Interviewer: Let's open on the starting design, an 82-residue minibinder against extracellular matrix protein 1, a secreted protein, here from Cypriniformes and possibly only one domain of it.
Target sequence: MHLEPYFPPAKPSLENLNAICLHGNGRPRFPASSISSSHYGYFHRAGTAVNRVEVWFSECCQKGVTYGCQQIVCCAKQAWETALSLFCFEEYSAMTSAHECCEKQGEERWNCFERQAPNPTFQPLSGYRAPIVPLDMIFTWDPNTC
Starting binder: MDKERLAEELEELLRERFGMKDAEVYFRDNELFLKYGGEERPILNLDFSVAPAPNFSKEQAKILAKFFHKYGIRHVVVVREQ

Folding the sequences together gives this model.
Amino acid sequence: MHLEPYFPPAKPSLENLNAICLHGNGRPRFPASSISSSHYGYFHRAGTAVNRVEVWFSECCQKGVTYGCQQIVCCAKQAWETALSLFCFEEYSAMTSAHECCEKQGEERWNCFERQAPNPTFQPLSGYRAPIVPLDMIFTWDPNTC
Amino acid sequence: MDKERLAEELEELLRERFGMKDAEVYFRDNELFLKYGGEERPILNLDFSVAPAPNFSKEQAKILAKFFHKYGIRHVVVVREQ
């Protein structure tokens, strides 16, 4: 009903990586049961993007047994870019207007999303415990581009 | 980017390595489509540099990611269909 998704997700960095990895279960999720048909369009796609990126952040953080912090940030940045690129693709495929950041290109698109992020420090919600939300997609990242 | 070569190589990969013998892969503008089993779906959008490839296993997704990375496409996801 009344909680908007924390969208767009904030850009990962060395400064916020610890919060990304430690507080993921305290940040909101939007399972299909909590997104009714009356939240059609934008809210559904934004919530889906948040669900995706939070799972992918967790996957990146789990790689910490093998990779150092800079590689984990790189993984998280690729997850962030991928979730937003897919959001833009899905916005474009809708027969309505696209999100304004999706209409920008290259670095300007990323800067637009970064400026709009409401939770840049990845702070959890007090007393909240995220539900498990199954994903519809498998994420891949390329460590060679870090 | 050589779109024709990408489409031809991907079609061959799907047919020969994934056993998708009636797969057809082709571009319309900047969007790459897979036609298979009577359905046509987008599997790559160059405008957003994202590959939302449907209906592949985790192992197939890794192979596709390597293929797309060879062509400079970095944002690869594989949509799992139920």
């Amino acid at each position: 009903m009344h909680l908007e998704p924390y969208f767009p997700p904030a850009k990962p960095s060395l400064e916020n990586l610890n919060a990304i990895c430690l507080h993921g279960n305290g940040r909101p999720r939007f399972p299909a049961s909590s997104i009714s048909s009356s939240h059609y369009g934008y809210f559904h796609r934004a919530g889906t993007a948040v669900n995706r990126v939070e799972v992918w952040f967790s996957e990146c953080c789990q790689k910490g047994v093998t990779y150092g912090c800079q590689q984990i940030v790189c993984c998280a940045k690729q997850a962030w870019e991928t979730a937003l690129s897919l959001f833009c693709f899905e916005e474009y495929s809708a027969m309505t207007s696209a999100h304004e950041c999706c209409e920008k290109q290259g670095e300007e698109r990323w800067n637009c999303f970064e400026r709009q992020a409401p939770n840049p420090t990845f702070q959890p919600l007090s007393g909240y415990r995220a539900p498990i939300v199954p994903l519809d997609m498998i994420f891949t990242w390329d460590p060679n581009t870090c | 980017m050589d779109k024709e070569r990408l489409a031809e190589e991907l079609e061959e990969l799907l047919r020969e390595r994934f056993g998708m013998k009636d797969a057809e892969v082709y571009f319309r503008d900047n969007e790459l489509f897979l036609k298979y089993g009577g359905e046509e779906r987008p599997i790559l959008n160059l405008d957003f540099s994202v590959a939302p490839a449907p209906n592949f296993s985790k192992e197939q997704a890794k192979i596709l990611a390597k293929f797309f990375h060879k062509y400079g496409i970095r944002h690869v996801v594989v949509v799992r269909e139920q």
How does it sit on the target?

Designer: It uses two strands, a loop and a helix. In the predicted pose, the binder's Phe48 is in a loop and reaches the target's Cys88, Phe89, Tyr92 and Arg109, while its backbone hydrogen-bonds to Ser85. Val50 and Pro52 lie nearby, against the target's helical residues Ser85, Leu86 and Phe89. On the binder's last strand, Arg74 forms a salt bridge with Glu81, and Val77 rests against Trp56, Leu86 and Met137. Val78 pairs backbone to backbone with Ile138 in a target loop. The helix adds Ala65 near Thr140 and His69 near Asp142. Every structure and binding effect we discuss is computed; none is a laboratory measurement.

Interviewer: The first mutant carries Phe48→Ser. What happens to the loop?

Designer: It brings a large predicted loss, so the template is unchanged. Phe48 covers Cys88, Phe89, Tyr92 and Arg109, but with serine the model no longer places the binder confidently, so there are no new contacts to read. The likely reason is that a small polar side chain cannot replace the aromatic bulk.

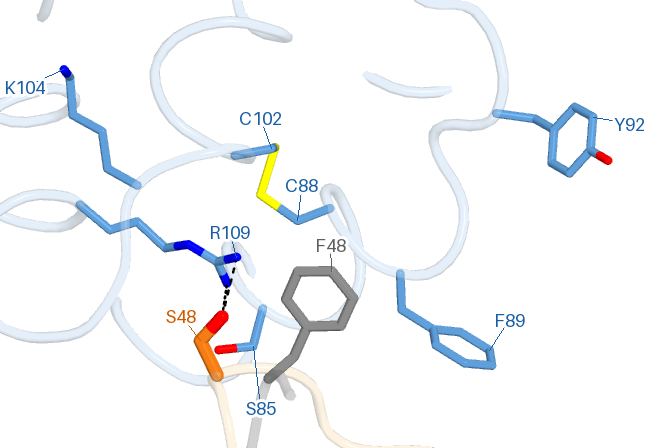
Phe48→Ser, with the old side chain in gray, the new one in orange and target residues, including Ser85, Phe89, Tyr92 and Arg109, in blue. Dashes in these pictures mark polar contacts in a single prediction; the discussion ignores those that don't recur across predictions.

Interviewer: What about Phe48→Val together with Val76→Lys, on the last strand?

Designer: In silico, this double mutant underperforms the template by a wide margin, and the template stays. Valine is greasy but much smaller than phenylalanine. At position 76, lysine puts a charge where valine's backbone hydrogen-bonds to the target's Thr140. The pose is again uncertain, and the pair cannot tell us which replacement does the harm.

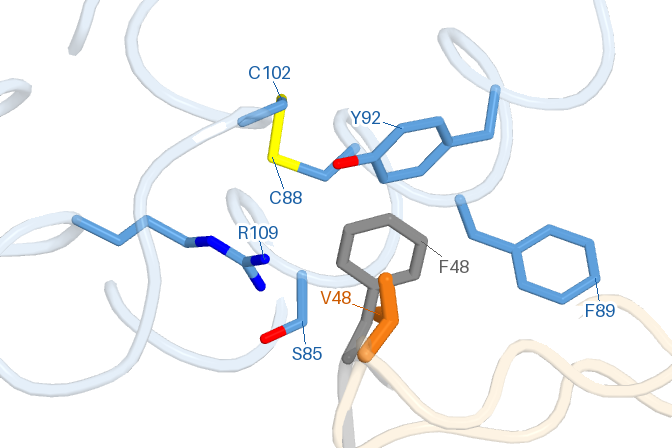
Phe48→Val beside the target's Ser85, Cys88, Phe89, Tyr92, Cys102 and Arg109.

Interviewer: Now the helix: Ala65→Phe, close to the target's Thr140.

Designer: Predicted affinity decreases sharply, and the template is kept. Alanine makes a small contact with Thr140. With phenylalanine the model loses confidence in the placement altogether. I infer that the site has little room for a large ring, though this is the only replacement we have there.

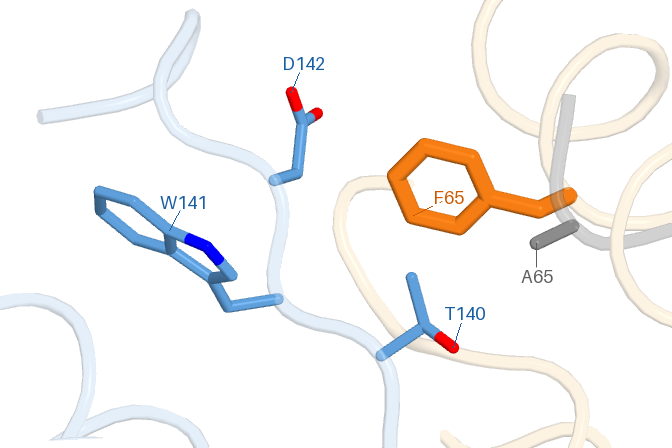
Ala65→Phe near the target's Thr140, Trp141 and Asp142.

Interviewer: The next mutant pairs Asn45→Gln with Arg74→Asn. Asn45 touches Phe89, and Arg74 bridges to Glu81.

Designer: The predicted effect is strongly negative, so neither replacement is carried forward. Asparagine at 74 has no positive charge with which to answer Glu81, which may contribute. Glutamine at 45 is merely longer than asparagine. With no reliable pose and two replacements at once, the blame can't be divided.

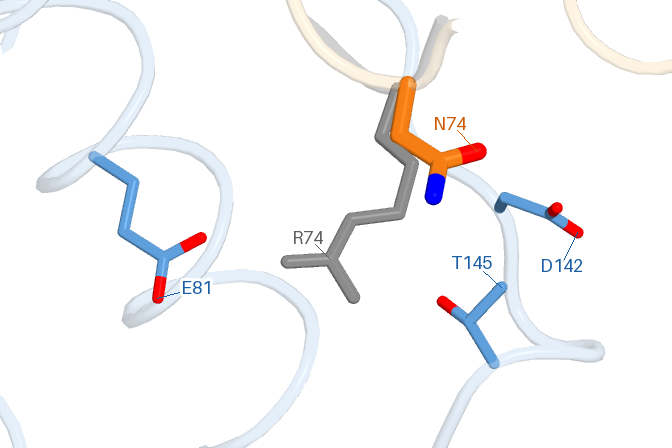
Arg74→Asn laid onto the earlier design's pose, with the target's Glu81, Asp142 and Thr145.

Interviewer: Pro42→Ile is next, on a strand. Does the proline do anything at the interface?

Designer: Nothing steady, and replacing it gives a predicted gain. Ile42 now rests against the target's Phe89. A greasy side chain beside an aromatic ring is a plausible source of the improvement. This mutant becomes the template.

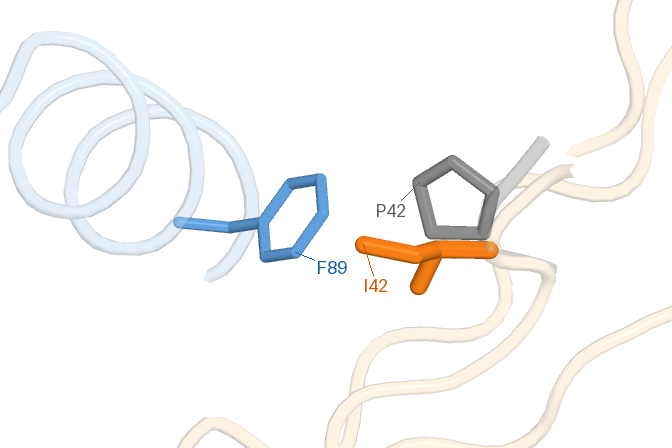
Pro42→Ile beside the target's Phe89.

Interviewer: On that template, try Arg74→His with Val79→Lys.

Designer: The pair underperforms in silico, and the template stays. In this template Arg74 contacts and hydrogen-bonds to Thr145; His74 still touches Thr145 but hydrogen-bonds to Asp142 instead. Lys79 only grazes Asp136 and Met137, where Val79 had settled against Met137. Histidine usually carries less positive charge than arginine, a possible handicap near acidic residues, but the pair alone doesn't show which replacement matters.

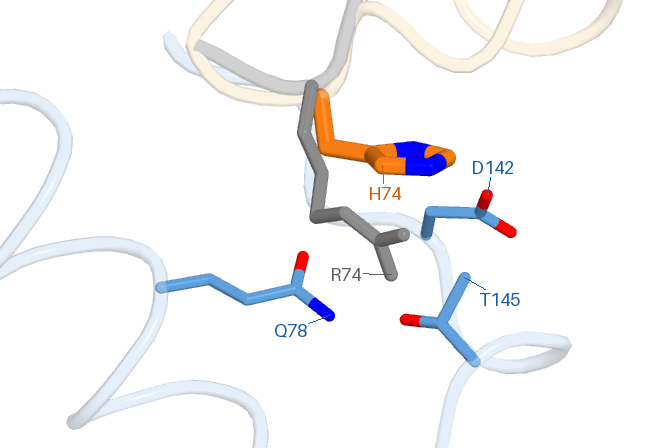
Arg74→His with the target's Gln78, Asp142 and Thr145.

Interviewer: And His75→Ala? That histidine looks busy.

Designer: It is: it hydrogen-bonds to the target's Glu81 and Ser85 and also touches Thr82 and Trp110. Removing it costs a great deal in the prediction, and the template is retained. Alanine is too short and nonpolar to make those hydrogen bonds, which probably contributes, and the model finds no dependable pose for the mutant.

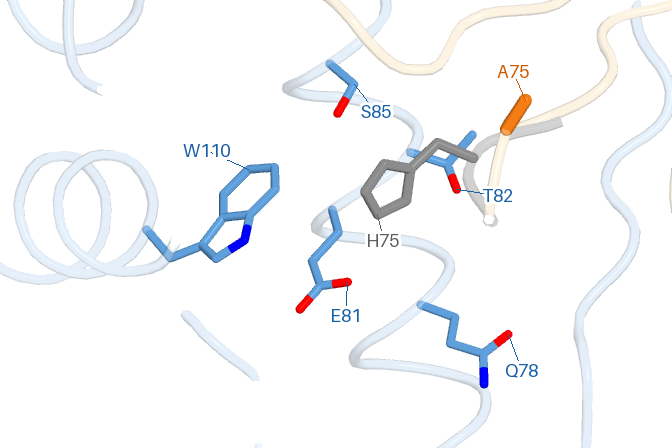
His75→Ala laid onto the earlier design's pose, with the target's Gln78, Glu81, Thr82, Ser85 and Trp110.

Interviewer: What does Arg74→His do without the lysine?

Designer: On its own it produces a large predicted loss, so Arg74 remains in the template. The contacts match those in the double mutant: the hydrogen bond moves from Thr145 to Asp142, and Thr145 is still touched. Histidine is therefore enough to hurt by itself, and Lys79 need not be the culprit. Weaker positive charge remains my best inference.

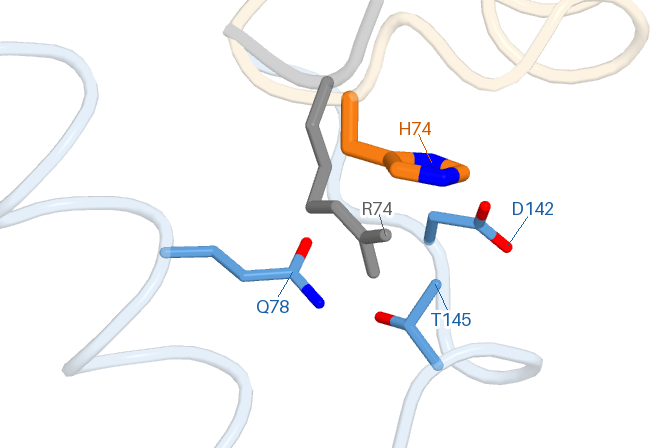
Arg74→His alone, with the target's Gln78, Asp142 and Thr145.

Interviewer: Then consider Pro52→Val with Val79→Lys.

Designer: This pair outperforms the template in silico and replaces it. Position 52 shifts from Phe89 to Met137, and Lys79 keeps contact with Met137. Elsewhere, Phe48 gains Cys102 and Arg74 gains a salt bridge with Asp142, while Val50 loses Ser85 and Lys58 loses Ile138. Valine suits a greasy neighbor such as Met137, but the gain belongs to the pair; neither half is tested alone.

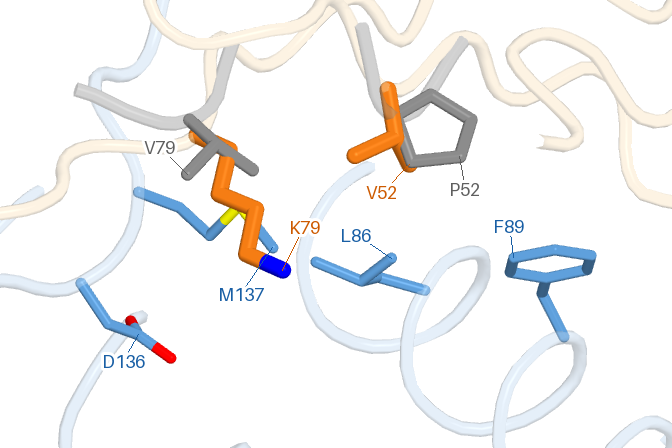
Pro52→Val and Val79→Lys near the target's Leu86, Phe89, Asp136 and Met137.

Interviewer: His75→Ala returns on this template, now with Phe56→Met.

Designer: This time the predicted effect is positive, and the double mutant becomes the template. Ala75 gives up the contacts with Glu81, Thr82 and Trp110 and only brushes Ile138 and Thr140. Position 56 has no steady target contact before or after. Val50 regains Ser85, His69 hydrogen-bonds to the backbone of Thr140, and Arg74 reaches Gln78 but loses Asp142 and Thr145. These contacts don't settle why alanine does well here and badly before; the background has changed, and Met56 comes with it.

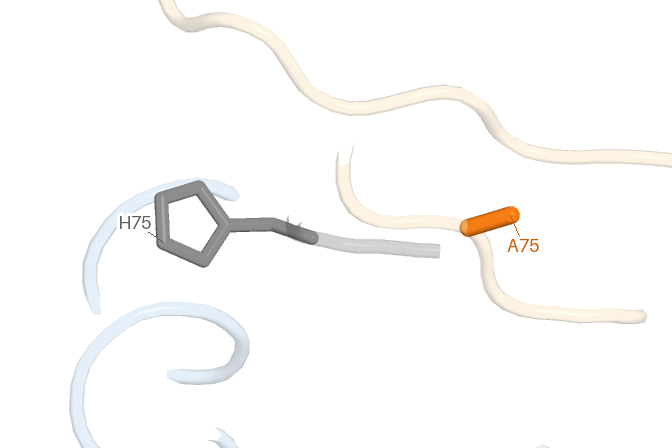
His75→Ala, with the old binder laid onto the new pose and no target residue close enough to be drawn.

Interviewer: Val52→Thr next. The two side chains are close in size.

Designer: Yet predicted affinity decreases greatly, and Val52 stays in the template. Valine lies against Phe89 and Met137; threonine makes only faint contact with Leu86 and Met137. His69 also loses its hydrogen bond to the Thr140 backbone. As size barely changes, the added polarity in a greasy spot is the likelier problem.

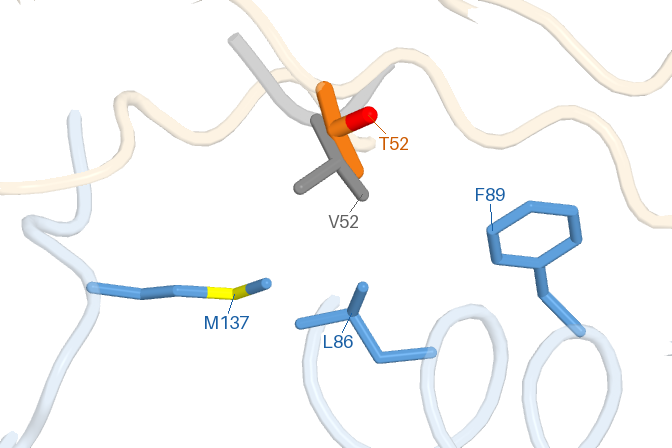
Val52→Thr beside the target's Leu86, Phe89 and Met137.

Interviewer: What if position 75 becomes polar again, with Ala75→Gln?

Designer: There is a predicted loss, and the template holds. Gln75 does recover a hydrogen bond to Glu81 and contact with Thr82. But Ala65 loses Thr140, His69 loses its hydrogen bond there, and Arg74 loses Gln78. Val76 and Val77 also take up contacts they have in the starting design. My inference is that the new polar contacts don't repay what shifts around them.

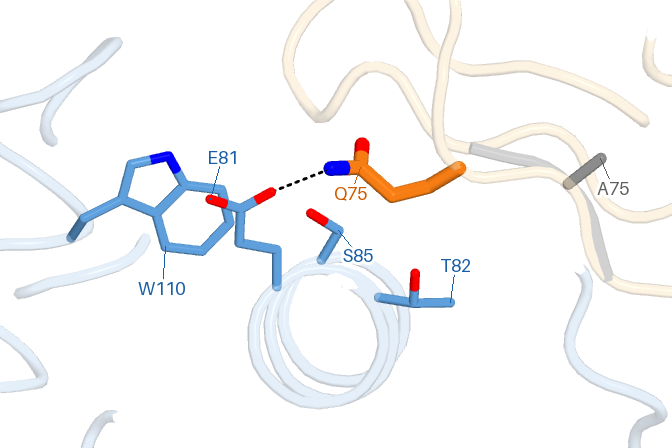
Ala75→Gln with the target's Glu81, Thr82, Ser85 and Trp110.

Interviewer: Now Asn45→Ser with Val77→Ile.

Designer: Predicted affinity is essentially unchanged, and the template is kept. Ser45 still touches Phe89, and Ile77 keeps its backbone pairing with the target's Ile138. His69 gains contact with Thr140, without visible benefit. Both replacements preserve the main local contacts, which fits a neutral result.

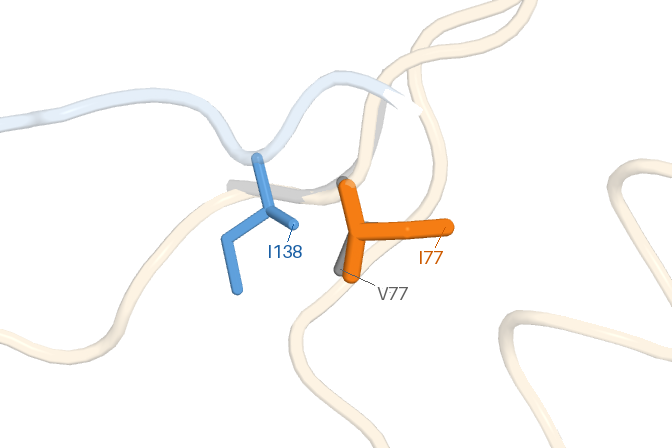
Val77→Ile beside the target's Ile138.

Interviewer: Lys58→Glu and Arg74→His together?

Designer: The mutant underperforms in silico, leaving the template as it is. Position 58 has no steady target contact either way. At 74, arginine's salt bridge with Glu81 gives way to a histidine hydrogen bond to the same residue. Ile42 also loses Phe89, Phe48 loses Arg109, and His69 loses the Thr140 backbone. A weaker charge partner for Glu81 is a reasonable suspect, though the pair doesn't isolate it.

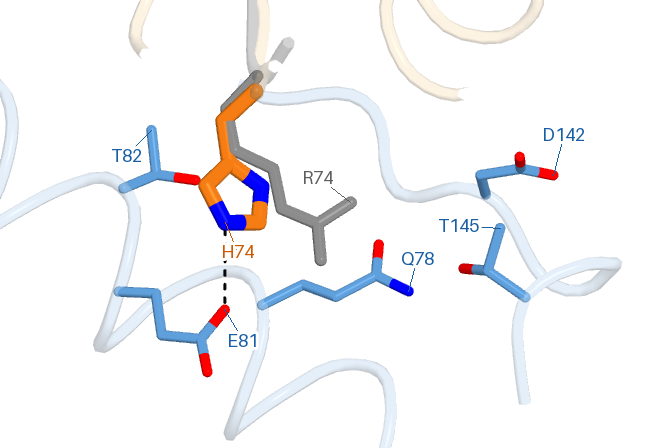
Arg74→His with the target's Gln78, Glu81, Thr82, Asp142 and Thr145.

Interviewer: Then take Arg74→His by itself on this template.

Designer: That too is a predicted loss, and arginine stays. The salt bridge again becomes a hydrogen bond, and the same three contacts disappear at Ile42, Phe48 and His69, although His69 finds Asp142. So histidine is sufficient for a loss without Glu58, consistent with a need for firm positive charge.

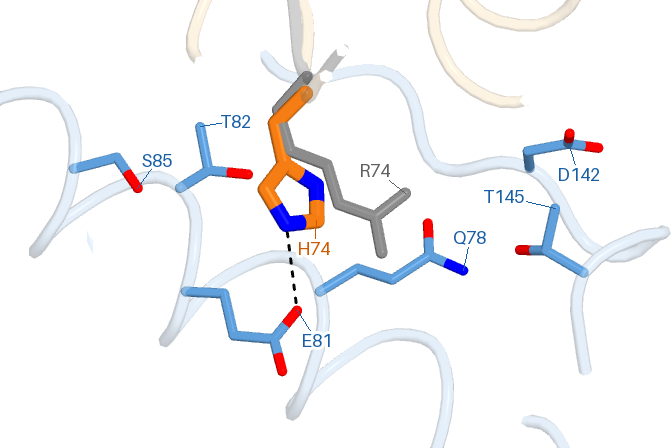
Arg74→His alone, with the target's Gln78, Glu81, Thr82, Ser85, Asp142 and Thr145.

Interviewer: Lys62→Arg comes with Val77→Ile in the next mutant.

Designer: The prediction puts it level with the template, which is not replaced. Residue 62 has no steady target contact as lysine or arginine, and both keep the positive charge. Ile77 retains the backbone pairing with Ile138. Such conservative replacements plausibly leave little to gain or lose.

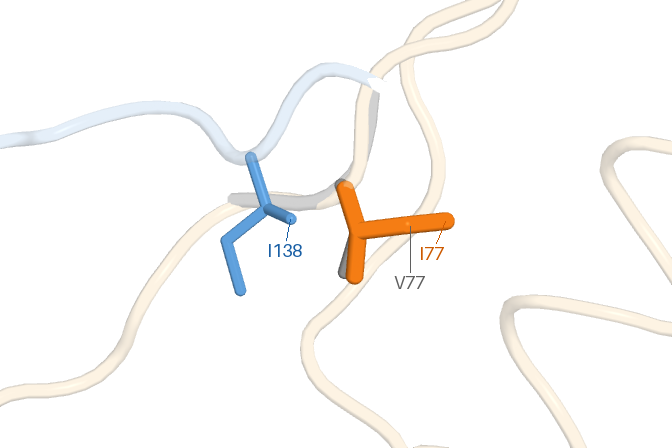
Val77→Ile, from the mutant that also carries Lys62→Arg, beside the target's Ile138.

Interviewer: Val52→Met offers a longer greasy side chain. How does it fare?

Designer: It shows a large predicted loss, so Val52 is retained. Methionine keeps Phe89 and Met137 and even adds Leu86, so its own contacts don't explain the result. His69 does lose the Thr140 backbone, and Arg74 loses Thr82. Perhaps the longer side chain fits only by disturbing its surroundings.

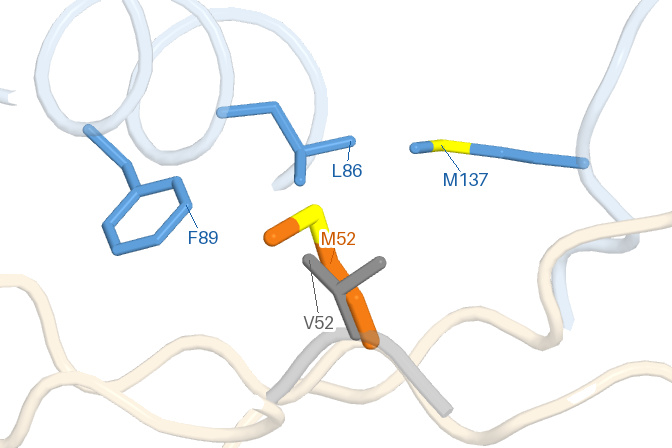
Val52→Met beside the target's Leu86, Phe89 and Met137.

Interviewer: And Val78→Ile, near the end of the last strand?

Designer: No meaningful change is predicted, and the template stands. Val78 touches Met137, whereas Ile78 is modelled in a backbone pairing with Ile138. Isoleucine is only slightly larger and just as greasy, which may be why the swap is tolerated.

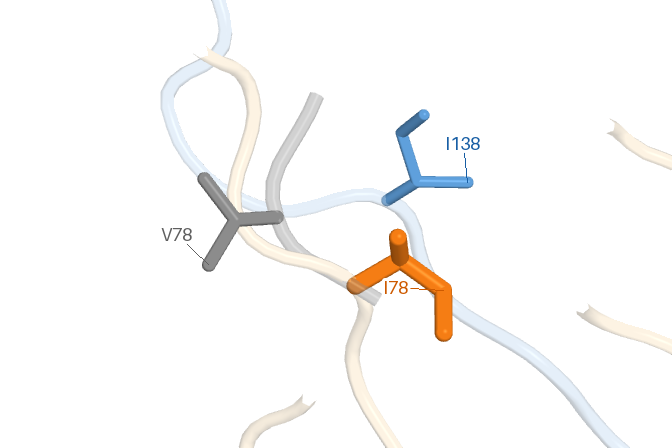
Val78→Ile, with the old binder laid onto the new pose, beside the target's Ile138.

Interviewer: Back to the loop, with Phe48→Asn.

Designer: Predicted affinity falls steeply, and the template keeps Phe48. The aromatic contacts with Cys88, Phe89, Tyr92 and Arg109 have no confident replacement, because the mutant's pose is itself unreliable. Asparagine is smaller and polar, so losing greasy aromatic bulk is again the simplest inference.

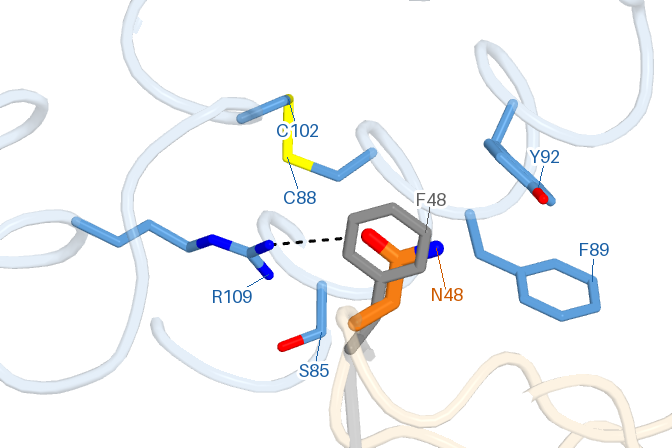
Phe48→Asn with the target's Ser85, Cys88, Phe89, Tyr92, Cys102 and Arg109.

Interviewer: Which design stands at the end?

Designer: The template with Pro42→Ile, Pro52→Val, Phe56→Met, His75→Ala and Val79→Lys. It is predicted to be far better than the starting design, with a confident modelled interface, though whether it really binds is unknown.
Final binder: MDKERLAEELEELLRERFGMKDAEVYFRDNELFLKYGGEERIILNLDFSVAVAPNMSKEQAKILAKFFHKYGIRAVVVKREQ

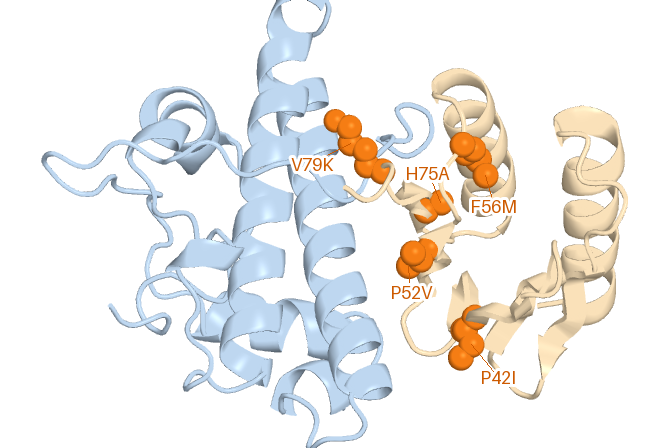
The whole final complex, with the target in pale blue, the binder in pale orange and the side chains that differ from the start as orange spheres.

Interviewer: So what does this target want from a binder?

Designer: The predictions favor a greasy core around the target's Phe89, Leu86 and Met137. Position 48 carries much of it and needs phenylalanine: serine and asparagine each fail alone, and valine fails in a pair. Position 52 favors valine over both polar threonine and longer methionine; its advantage over proline is seen only alongside Lys79. Isoleucine at 42 adds useful contact with Phe89.

Interviewer: And around that core?

Designer: Keep arginine at 74, facing the acidic Glu81. Histidine underperforms there on both templates where it is tried alone, and asparagine does so in a pair. Near Thr140, keep position 65 small, since phenylalanine is predicted to be very costly. Lysine at 79 suits the final design, where it lies near Asp136, but its own contribution is never isolated.

Interviewer: Where should a reader be more careful?

Designer: At position 75. Alanine loses on one template and is part of a gain on a later one, where glutamine then does worse, so its value depends on context. Positions 77 and 78 appear to accept either valine or isoleucine, so they offer little predicted improvement. Above all, the predictions advise against polar or undersized side chains at 48, and against counting new contacts as proof of a gain: Met52 and Gln75 both add some and still lose ground.